Researcher: How can a nanobody grip a surface where oily and aromatic side chains lie among charges and exposed backbone? The target is a PAS domain-containing protein from Lactobacillus delbrueckii.

Target sequence: MEVEQAEEKARPALTDSFIEFAEGSLSYEQLSAVLDLLTLDLVFVDKDDVIRYFGGSCGFYPHSKNDLSMNLFSIHMPKSVSKVKAIVDDLRSGRKDKHAFWFEVRGRFVYIQYLAVRNKAGEYLGVLEVLQDITDLRALQGKKKEL

Starting nanobody: QVQLVESGGGPVEAGGSLRLSCAASGRTNEDYDYAWFRQAPGKEREFLSVLILFLDRISIADSVKGRFTMSRDPAKITVYLQMNGLKPEDTAVYYCAATNPDQFRDVYGGKGYADWGQGTQVTVSS

This is the structural model for those sequences.
């Protein structure tokens, strides 16, 4: 009966962890797997400057679960703290939505972004750090449109 | 290659403090990360801390957080491990290690480190 199958479709809300987005939904398992495939390193720091999440698969920056729940500034050497605080202050205040830095290290070209994260109401949720090894991207030449 | 020499180990009473030093020489620059590990008899090598130099960031293992801190001398290529509130369980050989500049691996398990010091013994008596 179609009514019973419609009620069975509602069961995922009772037993499954589905996350609804404006443009679709993902299970926890799907979201976790997708984030882990991104060829970059992610760090999310919440509105209270607390490190909450590491993601991605670049492996360029060694992630440490030991840093989860730590204050962002406490994991920086004292000489760097003022710069990090200035970056965060710009993002929190809305003076900038992004800071970006790039340099060569360990024979690779690294691109780092600090992005302000806001909800749809414009409220500050924190900072997303995105680190990319763009060495191979910078070396691409020509085109590749075939398998 | 980086040559690493640890010092500052020795006997200490429980509750005491020690400061370990790791002098780095040879090909030392901002490409290298420096770490402290320890190994107690009959146990696997344990990660303690890492300085990710190009980001000027330090990560410390939960097991010693609040008691151990890591620092460096900005004028020299020397990293330190300050150990406070020492316990008999902290008795181990302490190693300094540096990452190979050609590796972008998870270094918390020790596999990503190409250069190791000889180790310094710390013995905490009760």
């Amino acid at each position: 009966m179609e009514v019973e199958q419609a009620e069975e479709k509602a069961r995922p809300a009772l037993t499954d962890s589905f996350i609804e987005f404006a443009e679709g939904s993902l299970s926890y398992e799907q979201l976790s797997a997708v984030l882990d495939l991104l060829t970059l390193d992610l760090v999310f720091v919440d509105k209270d400057d607390v490190i909450r999440y590491f993601g991605g698969s670049c492996g360029f920056y060694p992630h440490s679960k030991n840093d989860l729940s730590m204050n962002l500034f406490s994991i920086h050497m004292p000489k760097s703290v003022s710069k990090v605080k200035a970056i965060v202050d710009d993002l929190r205040s809305g003076r900038k939505d992004k800071h970006a830095f790039w340099f060569e290290v360990r024979g690779r070209f690294v691109y780092i972004q600090y992005l302000a994260v806001r909800n749809k109401a414009g409220e500050y949720l924190g900072v997303l750090e995105v680190l990319q090894d763009i060495t191979d991207l910078r070396a691409l030449q020509g085109k590749k449109k075939e398998l | 290659q980086v040559q690493l020499v640890e010092s500052g180990g020795g006997p200490v009473e429980a509750g005491g403090s020690l400061r370990l030093s790791c002098a780095a020489s040879g090909r030392t620059n901002e490409d290298y990360d420096y770490a402290w590990f320890r190994q107690a008899p009959g146990k696997e090598r344990e990660f303690l801390s890492v300085l990710i130099l190009f980001l000027d960031r330090i990560s410390i293992a939960d097991s010693v957080k609040g008691r151990f801190t890591m620092s460096r001398d900005p004028a020299k290529i020397t990293v330190y491990l300050q150990m406070n509130g020492l316990k008999p369980e902290d008795t181990a050989v302490y190693y300094c290690a540096a990452t190979n500049p050609d590796q972008f691996r998870d270094v918390y398990g020790g596999k990503g480190y190409a250069d190791w010091g000889q180790g310094t013994q710390v013995t905490v008596s009760s």

Modeller: It needs to cover greasy patches while giving buried polar groups a partner. All structures and binding effects here are a model's educated guesses, not measurements. Numbering is sequential along each chain, not by an antibody scheme, and substitutions are always in the binder.

Researcher: With Pro101→Ile, Asp102→Tyr and Tyr108→Phe in CDR3, is binding tightened or loosened?

Modeller: Tightened, by the look of the prediction, so this becomes the current lead. Asp102 has no stable partner, whereas Tyr102 lies against target Phe60 and Arg108 and hydrogen-bonds to Asp133. Phe108 gives up a hydrogen bond to target Pro62, and position 101 still only grazes target Arg106. The new tyrosine may explain the gain, but it is not tested alone.

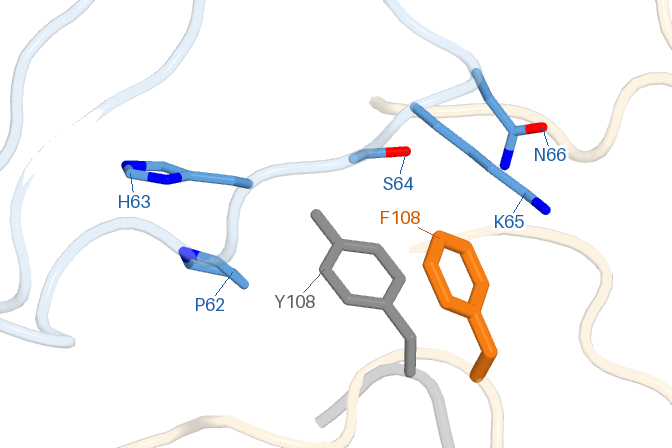
Tyr108→Phe beside target Pro62, His63 and Ser64, with the old side chain gray, the new orange and target residues blue. Throughout, dashed lines are the polar contacts of just the one model drawn; the text follows the consensus of the predictions, so the two can differ.

Researcher: I'm curious whether Leu51→Asn, Asp56→Pro and Asn100→Thr hold the target more firmly than the current lead does.

Modeller: No, far less firmly in the prediction, with no credible placement. In the lead's CDR2, Leu51 rests on target Met77, while Asp56 bonds to that residue's backbone, to Ser80 and to positively charged Lys79. Proline has neither a backbone NH nor a charge, which could undo that arrangement.

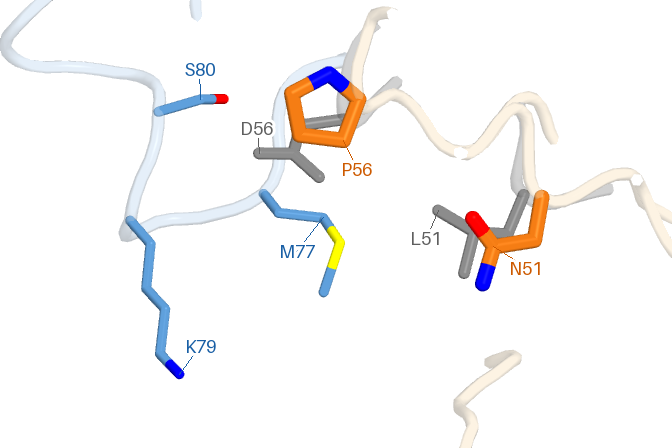
Asp56→Pro and Leu51→Asn near target Met77, Lys79 and Ser80.

Researcher: Give a verdict on Asp33→Leu, Asp56→Gly and Ser59→Tyr: tighter, looser or the same?

Modeller: Much looser, as modelled, and the pose is uncertain. Asp33 in CDR1 can no longer form its salt bridge with target Arg106, glycine strips away Asp56's side chain, and a bulky ring replaces the small serine bonded to target Ser64 and Asp67. Any of these could matter.

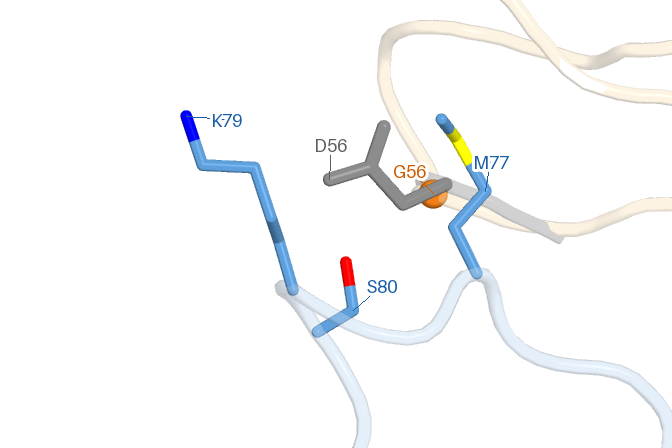
Asp56→Gly near target Met77, Lys79 and Ser80.

Researcher: Do Phe54→Asn, Arg105→Asn and Phe108→Pro tighten or loosen binding?

Modeller: They are predicted to loosen it greatly, leaving no reliable complex. Phe54 nestles among target Phe60, Phe103, Val105 and Leu131, an oily patch that probably suits asparagine poorly. The lead also uses Arg105 to bond to target Ser57's backbone, and Phe108 to touch Ser64.

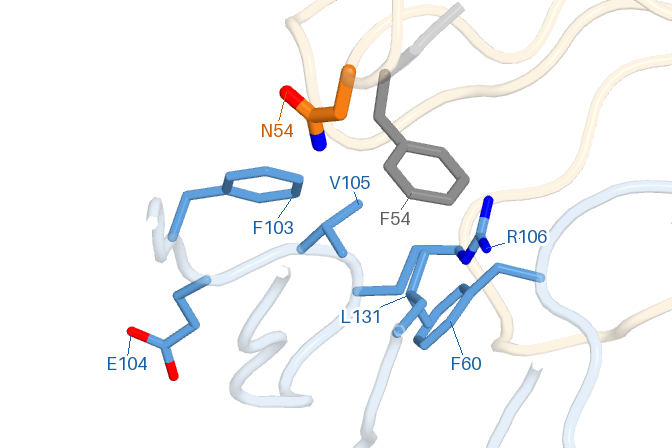
Phe54→Asn among target Phe60, Phe103, Val105 and Leu131.

Researcher: Would Glu30→Asp and Gln103→Pro give a firmer hold?

Modeller: Yes, firmer by prediction, and both join the current lead. Position 30 loses a marginal touch on target Val105. Pro103 settles against target Gly59, which glutamine only skims. Proline may also stiffen CDR3 helpfully, though the two substitutions cannot be separated.

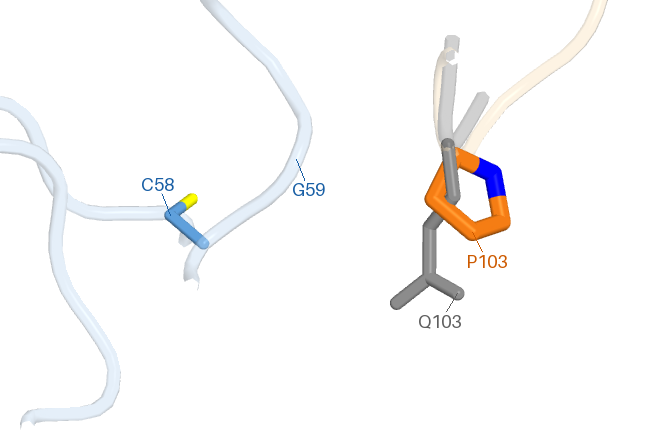
Gln103→Pro beside target Cys58 and Gly59.

Researcher: Your verdict on Arg57→Gln and Val107→Tyr?

Modeller: Looser, as computed. Arg57 lies along target Tyr61, Ile75 and His76 and pairs with Glu129. Glutamine hydrogen-bonds to Tyr61 and His76 but loses the salt bridge and some packing. Tyr107 stays on target Pro62 and adds a bond to Arg106, apparently too little to compensate.

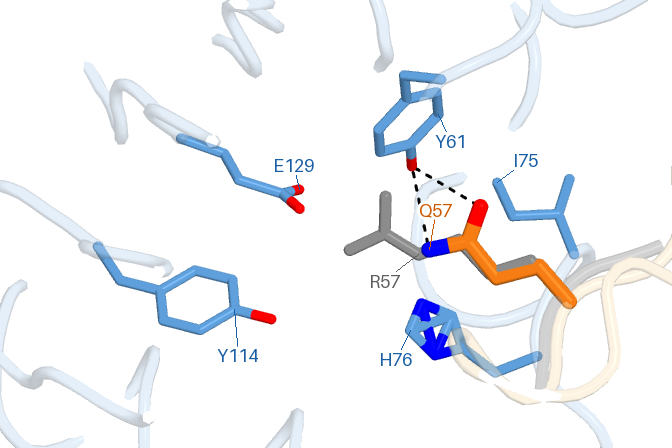
Arg57→Gln near target Tyr61, His76 and Glu129.

Researcher: With Arg57→Thr, Ile101→Ser and Tyr102→Arg, is binding tightened or loosened?

Modeller: Greatly loosened, the model suggests. Thr57 reaches neither Glu129 nor Tyr61 on the target. Arg102 loses the bond to target Asp133 and brings a positive charge close to Arg108, where repulsion is likely. Ser101 does gain a backbone bond to target Arg106.

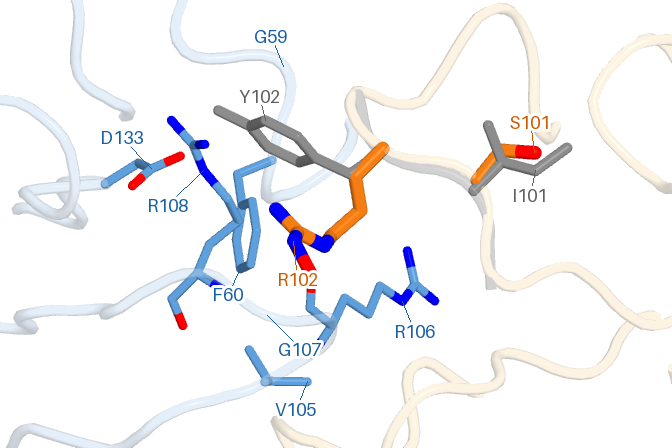
Tyr102→Arg and Ile101→Ser near target Phe60, Arg106, Arg108 and Asp133.

Researcher: I'd like to know whether Asp33→Val, Leu53→Gly and Ile101→Asp bind more firmly.

Modeller: No, less firmly in the model. None of the new residues holds the target. Target Arg106 loses both its salt bridge with binder Asp33 and its bond to Asp31's backbone. Position 53 has no lasting contact either way, so any effect there is presumably indirect.

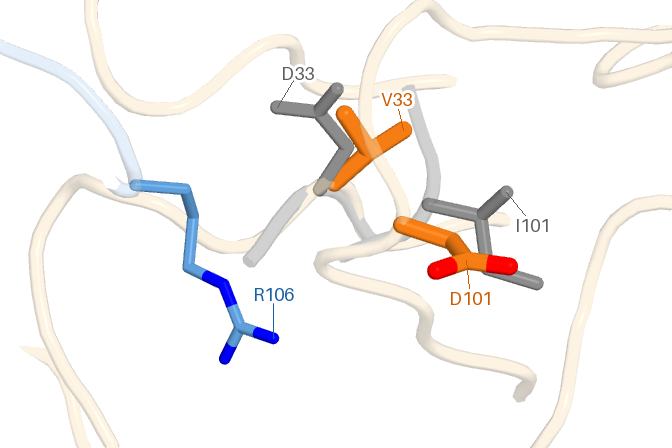
Asp33→Val and Ile101→Asp near target Arg106.

Researcher: Tighter, looser or the same with Ile52→Ser and Asn100→Ile?

Modeller: Far looser, by prediction, with no trustworthy pose. Ile52 sits against target Pro62, a nonpolar contact that little serine would struggle to keep. Asn100 hardly reaches target Arg106, but replacing it could disturb CDR3's shape.

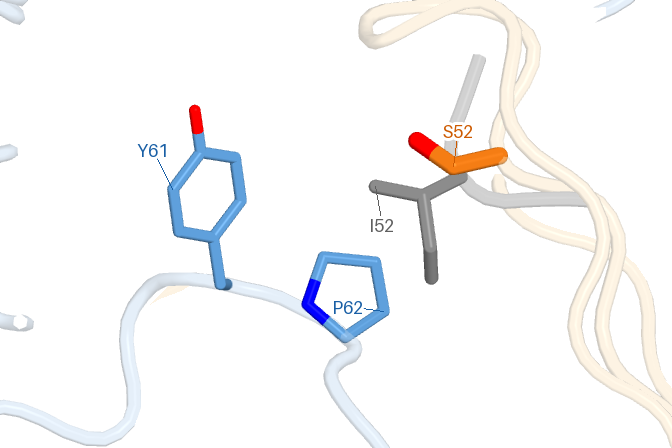
Ile52→Ser beside target Tyr61 and Pro62.

Researcher: Is binding tightened or loosened by Asp33→Ala and Ile101→Asp?

Modeller: Sharply loosened, the prediction suggests. The salt bridge to target Arg106 goes, as does binder Asp31's backbone bond, and Asp101 supplies no replacement. The nanobody shifts, and its Phe54 leaves target Phe60 and Leu131, so the damage seems to spread beyond the substituted sites.

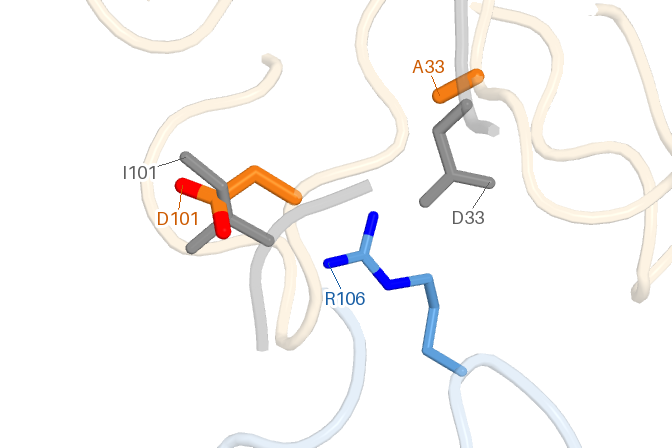
Asp33→Ala and Ile101→Asp near target Arg106.

Researcher: Do Ser59→Pro and Tyr102→Thr leave the target more firmly bound?

Modeller: No, much less firmly as modelled, and no convincing complex emerges. Proline lacks the hydroxyl that Ser59 offers target Ser64 and Asp67. Threonine is probably too short to cover target Phe60 and reach Asp133 as Tyr102 does.

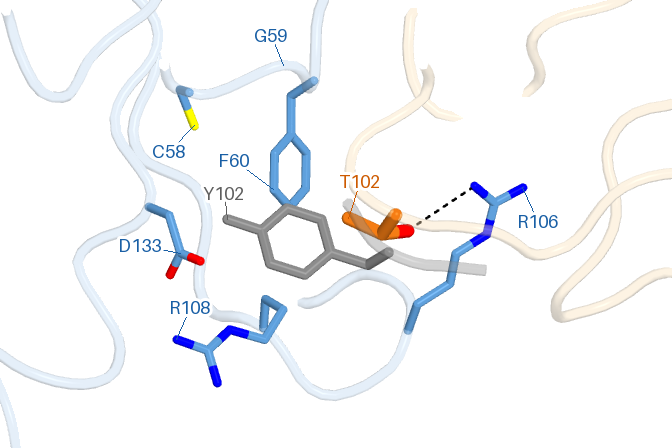
Tyr102→Thr near target Phe60, Arg108 and Asp133.

Researcher: Give a verdict on Asp33→Glu and Arg57→Lys.

Modeller: Much looser, in the prediction. Yet both salt bridges survive, to target Arg106 and Glu129. Lys57 hydrogen-bonds to target Tyr61 instead of His76, and Phe54 slips off target Leu131. These modest changes do not explain so large a drop, but keeping the charges is evidently not enough.

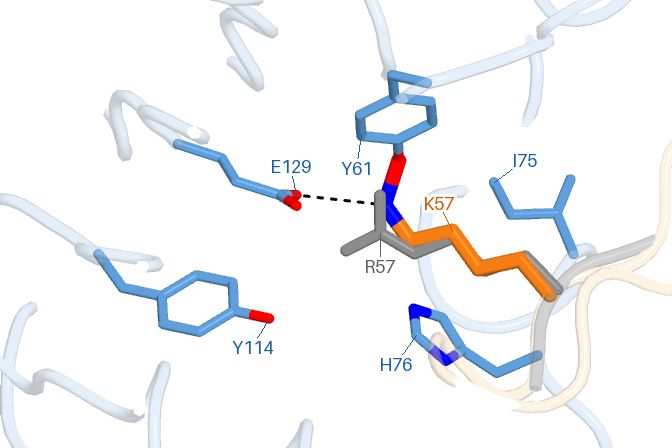
Arg57→Lys near target Tyr61, His76 and Glu129.

Researcher: With Asp33→Tyr, Arg57→Leu and Tyr102→Met, does binding tighten or loosen?

Modeller: It is expected to loosen greatly, with no dependable pose. The lead's charged partners for target Arg106 and Glu129 vanish, along with the hydroxyl bonded to Asp133. Greasier side chains probably cannot satisfy those groups.

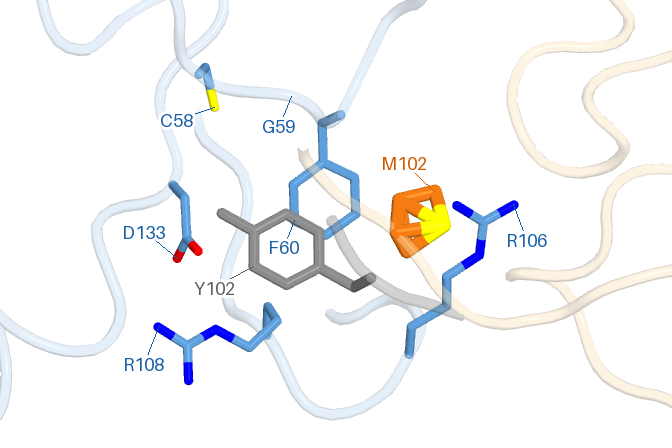
Tyr102→Met, laid onto the earlier design's pose, near target Phe60, Arg108 and Asp133.

Researcher: I'm curious whether Tyr34→Met, Phe104→Leu and Ala114→Asn give a firmer hold.

Modeller: Yes, a firmer predicted hold, and all three enter the current lead. Leu104 keeps phenylalanine's backbone bond to target Gly59 and its contact with Pro62. Positions 34 and 114 stay off the target, so these contacts leave the gain unexplained.

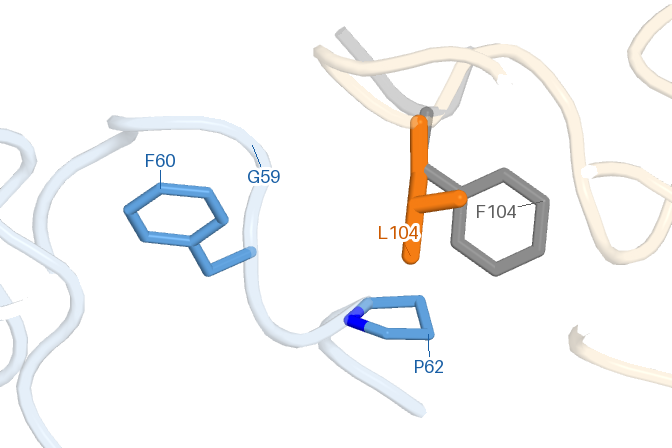
Phe104→Leu beside target Gly59, Phe60 and Pro62.

Researcher: What is the verdict on Asp33→Val and Tyr113→Leu?

Modeller: About the same, as computed, so the lead stays. Val33 gives up the salt bridge to target Arg106, but binder Asp31 forms one instead, and Asp56 gains one with target Lys79. Position 113 has no stable contact before or after. A neighbouring acid may therefore be able to stand in for Asp33.

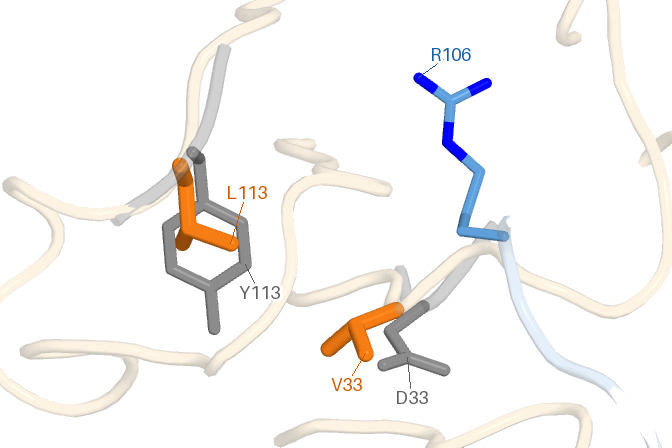
Asp33→Val and Tyr113→Leu, with target Arg106.

Researcher: Do Leu55→Pro, Asp56→Phe and Pro103→Asn tighten or loosen binding?

Modeller: They loosen it greatly in the model, which cannot place the binder with confidence. Leu55 covers target Tyr61 and Leu131, and proline could distort that stretch of CDR2. Phenylalanine cannot reproduce Asp56's bond to target Ser80, and the proline resting on Gly59 is gone too.

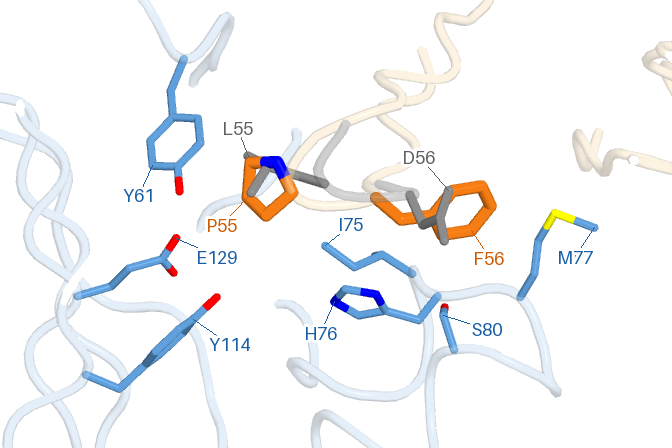
Asp56→Phe and Leu55→Pro near target Tyr61, Met77 and Ser80.

Researcher: Is the target held more firmly with Asp33→Lys, Leu55→Thr and Tyr102→Phe?

Modeller: No, far less firmly by prediction, without a settled pose. Lys33 would put a positive charge by target Arg106, and threonine offers less oily surface than Leu55. In this lead Tyr102 hydrogen-bonds to Arg106, so losing its hydroxyl may also hurt.

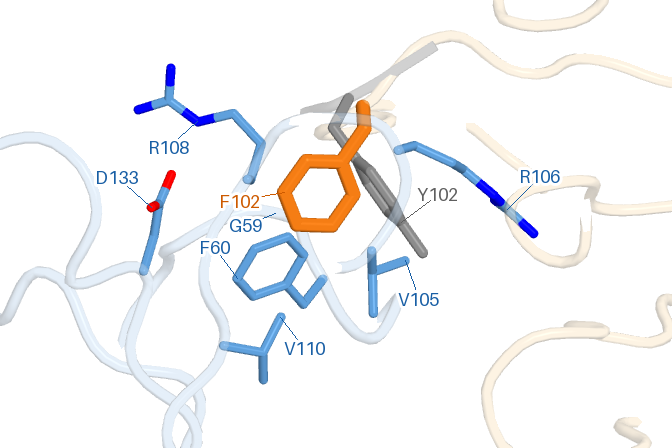
Tyr102→Phe, laid onto the earlier design's pose, near target Phe60, Val105 and Arg106.

Researcher: And Asp33→Val, Ile58→Pro and Leu104→Phe: tighter, looser or the same?

Modeller: Far looser, as predicted, with the placement uncertain. Ile58 pairs its backbone with target Ile75 and leans on Met77, an arrangement proline could disrupt. Val33 and Phe104 are each tolerated in earlier designs, making Pro58 the likeliest cause.

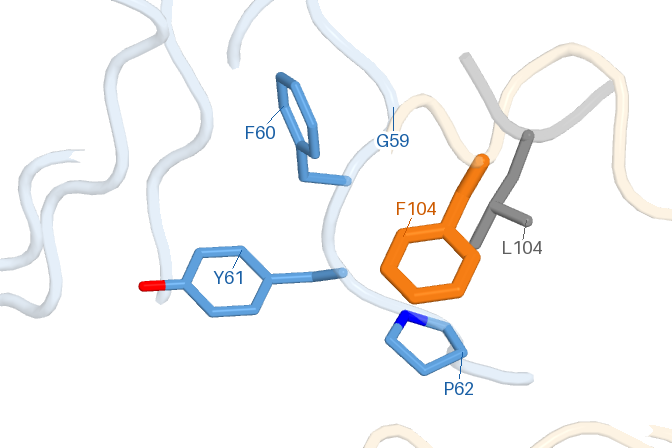
Leu104→Phe beside target Gly59, Phe60 and Pro62.

Researcher: Which design comes out best overall?

Modeller: The current lead, carrying Glu30→Asp, Tyr34→Met, Pro101→Ile, Asp102→Tyr, Gln103→Pro, Phe104→Leu, Tyr108→Phe and Ala114→Asn. It is predicted to bind far better than the start, with moderate confidence in its interface.

Final sequence: QVQLVESGGGPVEAGGSLRLSCAASGRTNDDYDMAWFRQAPGKEREFLSVLILFLDRISIADSVKGRFTMSRDPAKITVYLQMNGLKPEDTAVYYCAATNIYPLRDVFGGKGYNDWGQGTQVTVSS

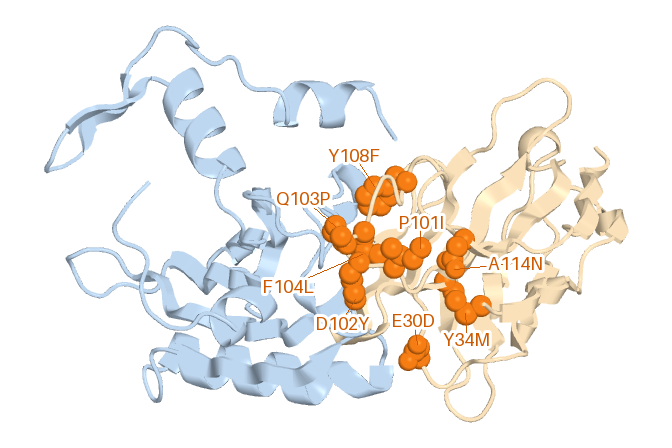
The whole final complex, target pale blue and binder pale orange, with side chains that differ from the start as orange spheres.

Researcher: So what does this target want from a binder?

Modeller: The predictions favor an intact CDR2, though every step combines substitutions, so individual roles are inferred. That means hydrophobic residues at 51, 52, 54 and 55 against target Met77, Pro62, Phe60 and Leu131, and backbone bonds from Asp56 and Ile58 to target Met77 and Ile75. Arg57 pairs with target Glu129, and Ser59 gives target Ser64 and Asp67 a small polar partner.

They also favor an acid in CDR1 near target Arg106. In CDR3 they favor tyrosine at 102 over target Phe60, and nonpolar residues at 103, 104, 107 and 108 along the target's stretch from Gly59 to Ser64. They disfavor prolines at the CDR2 contacts, smaller polar replacements for its hydrophobic residues, replacing Arg57, and positive charges facing target Arg106 or Arg108.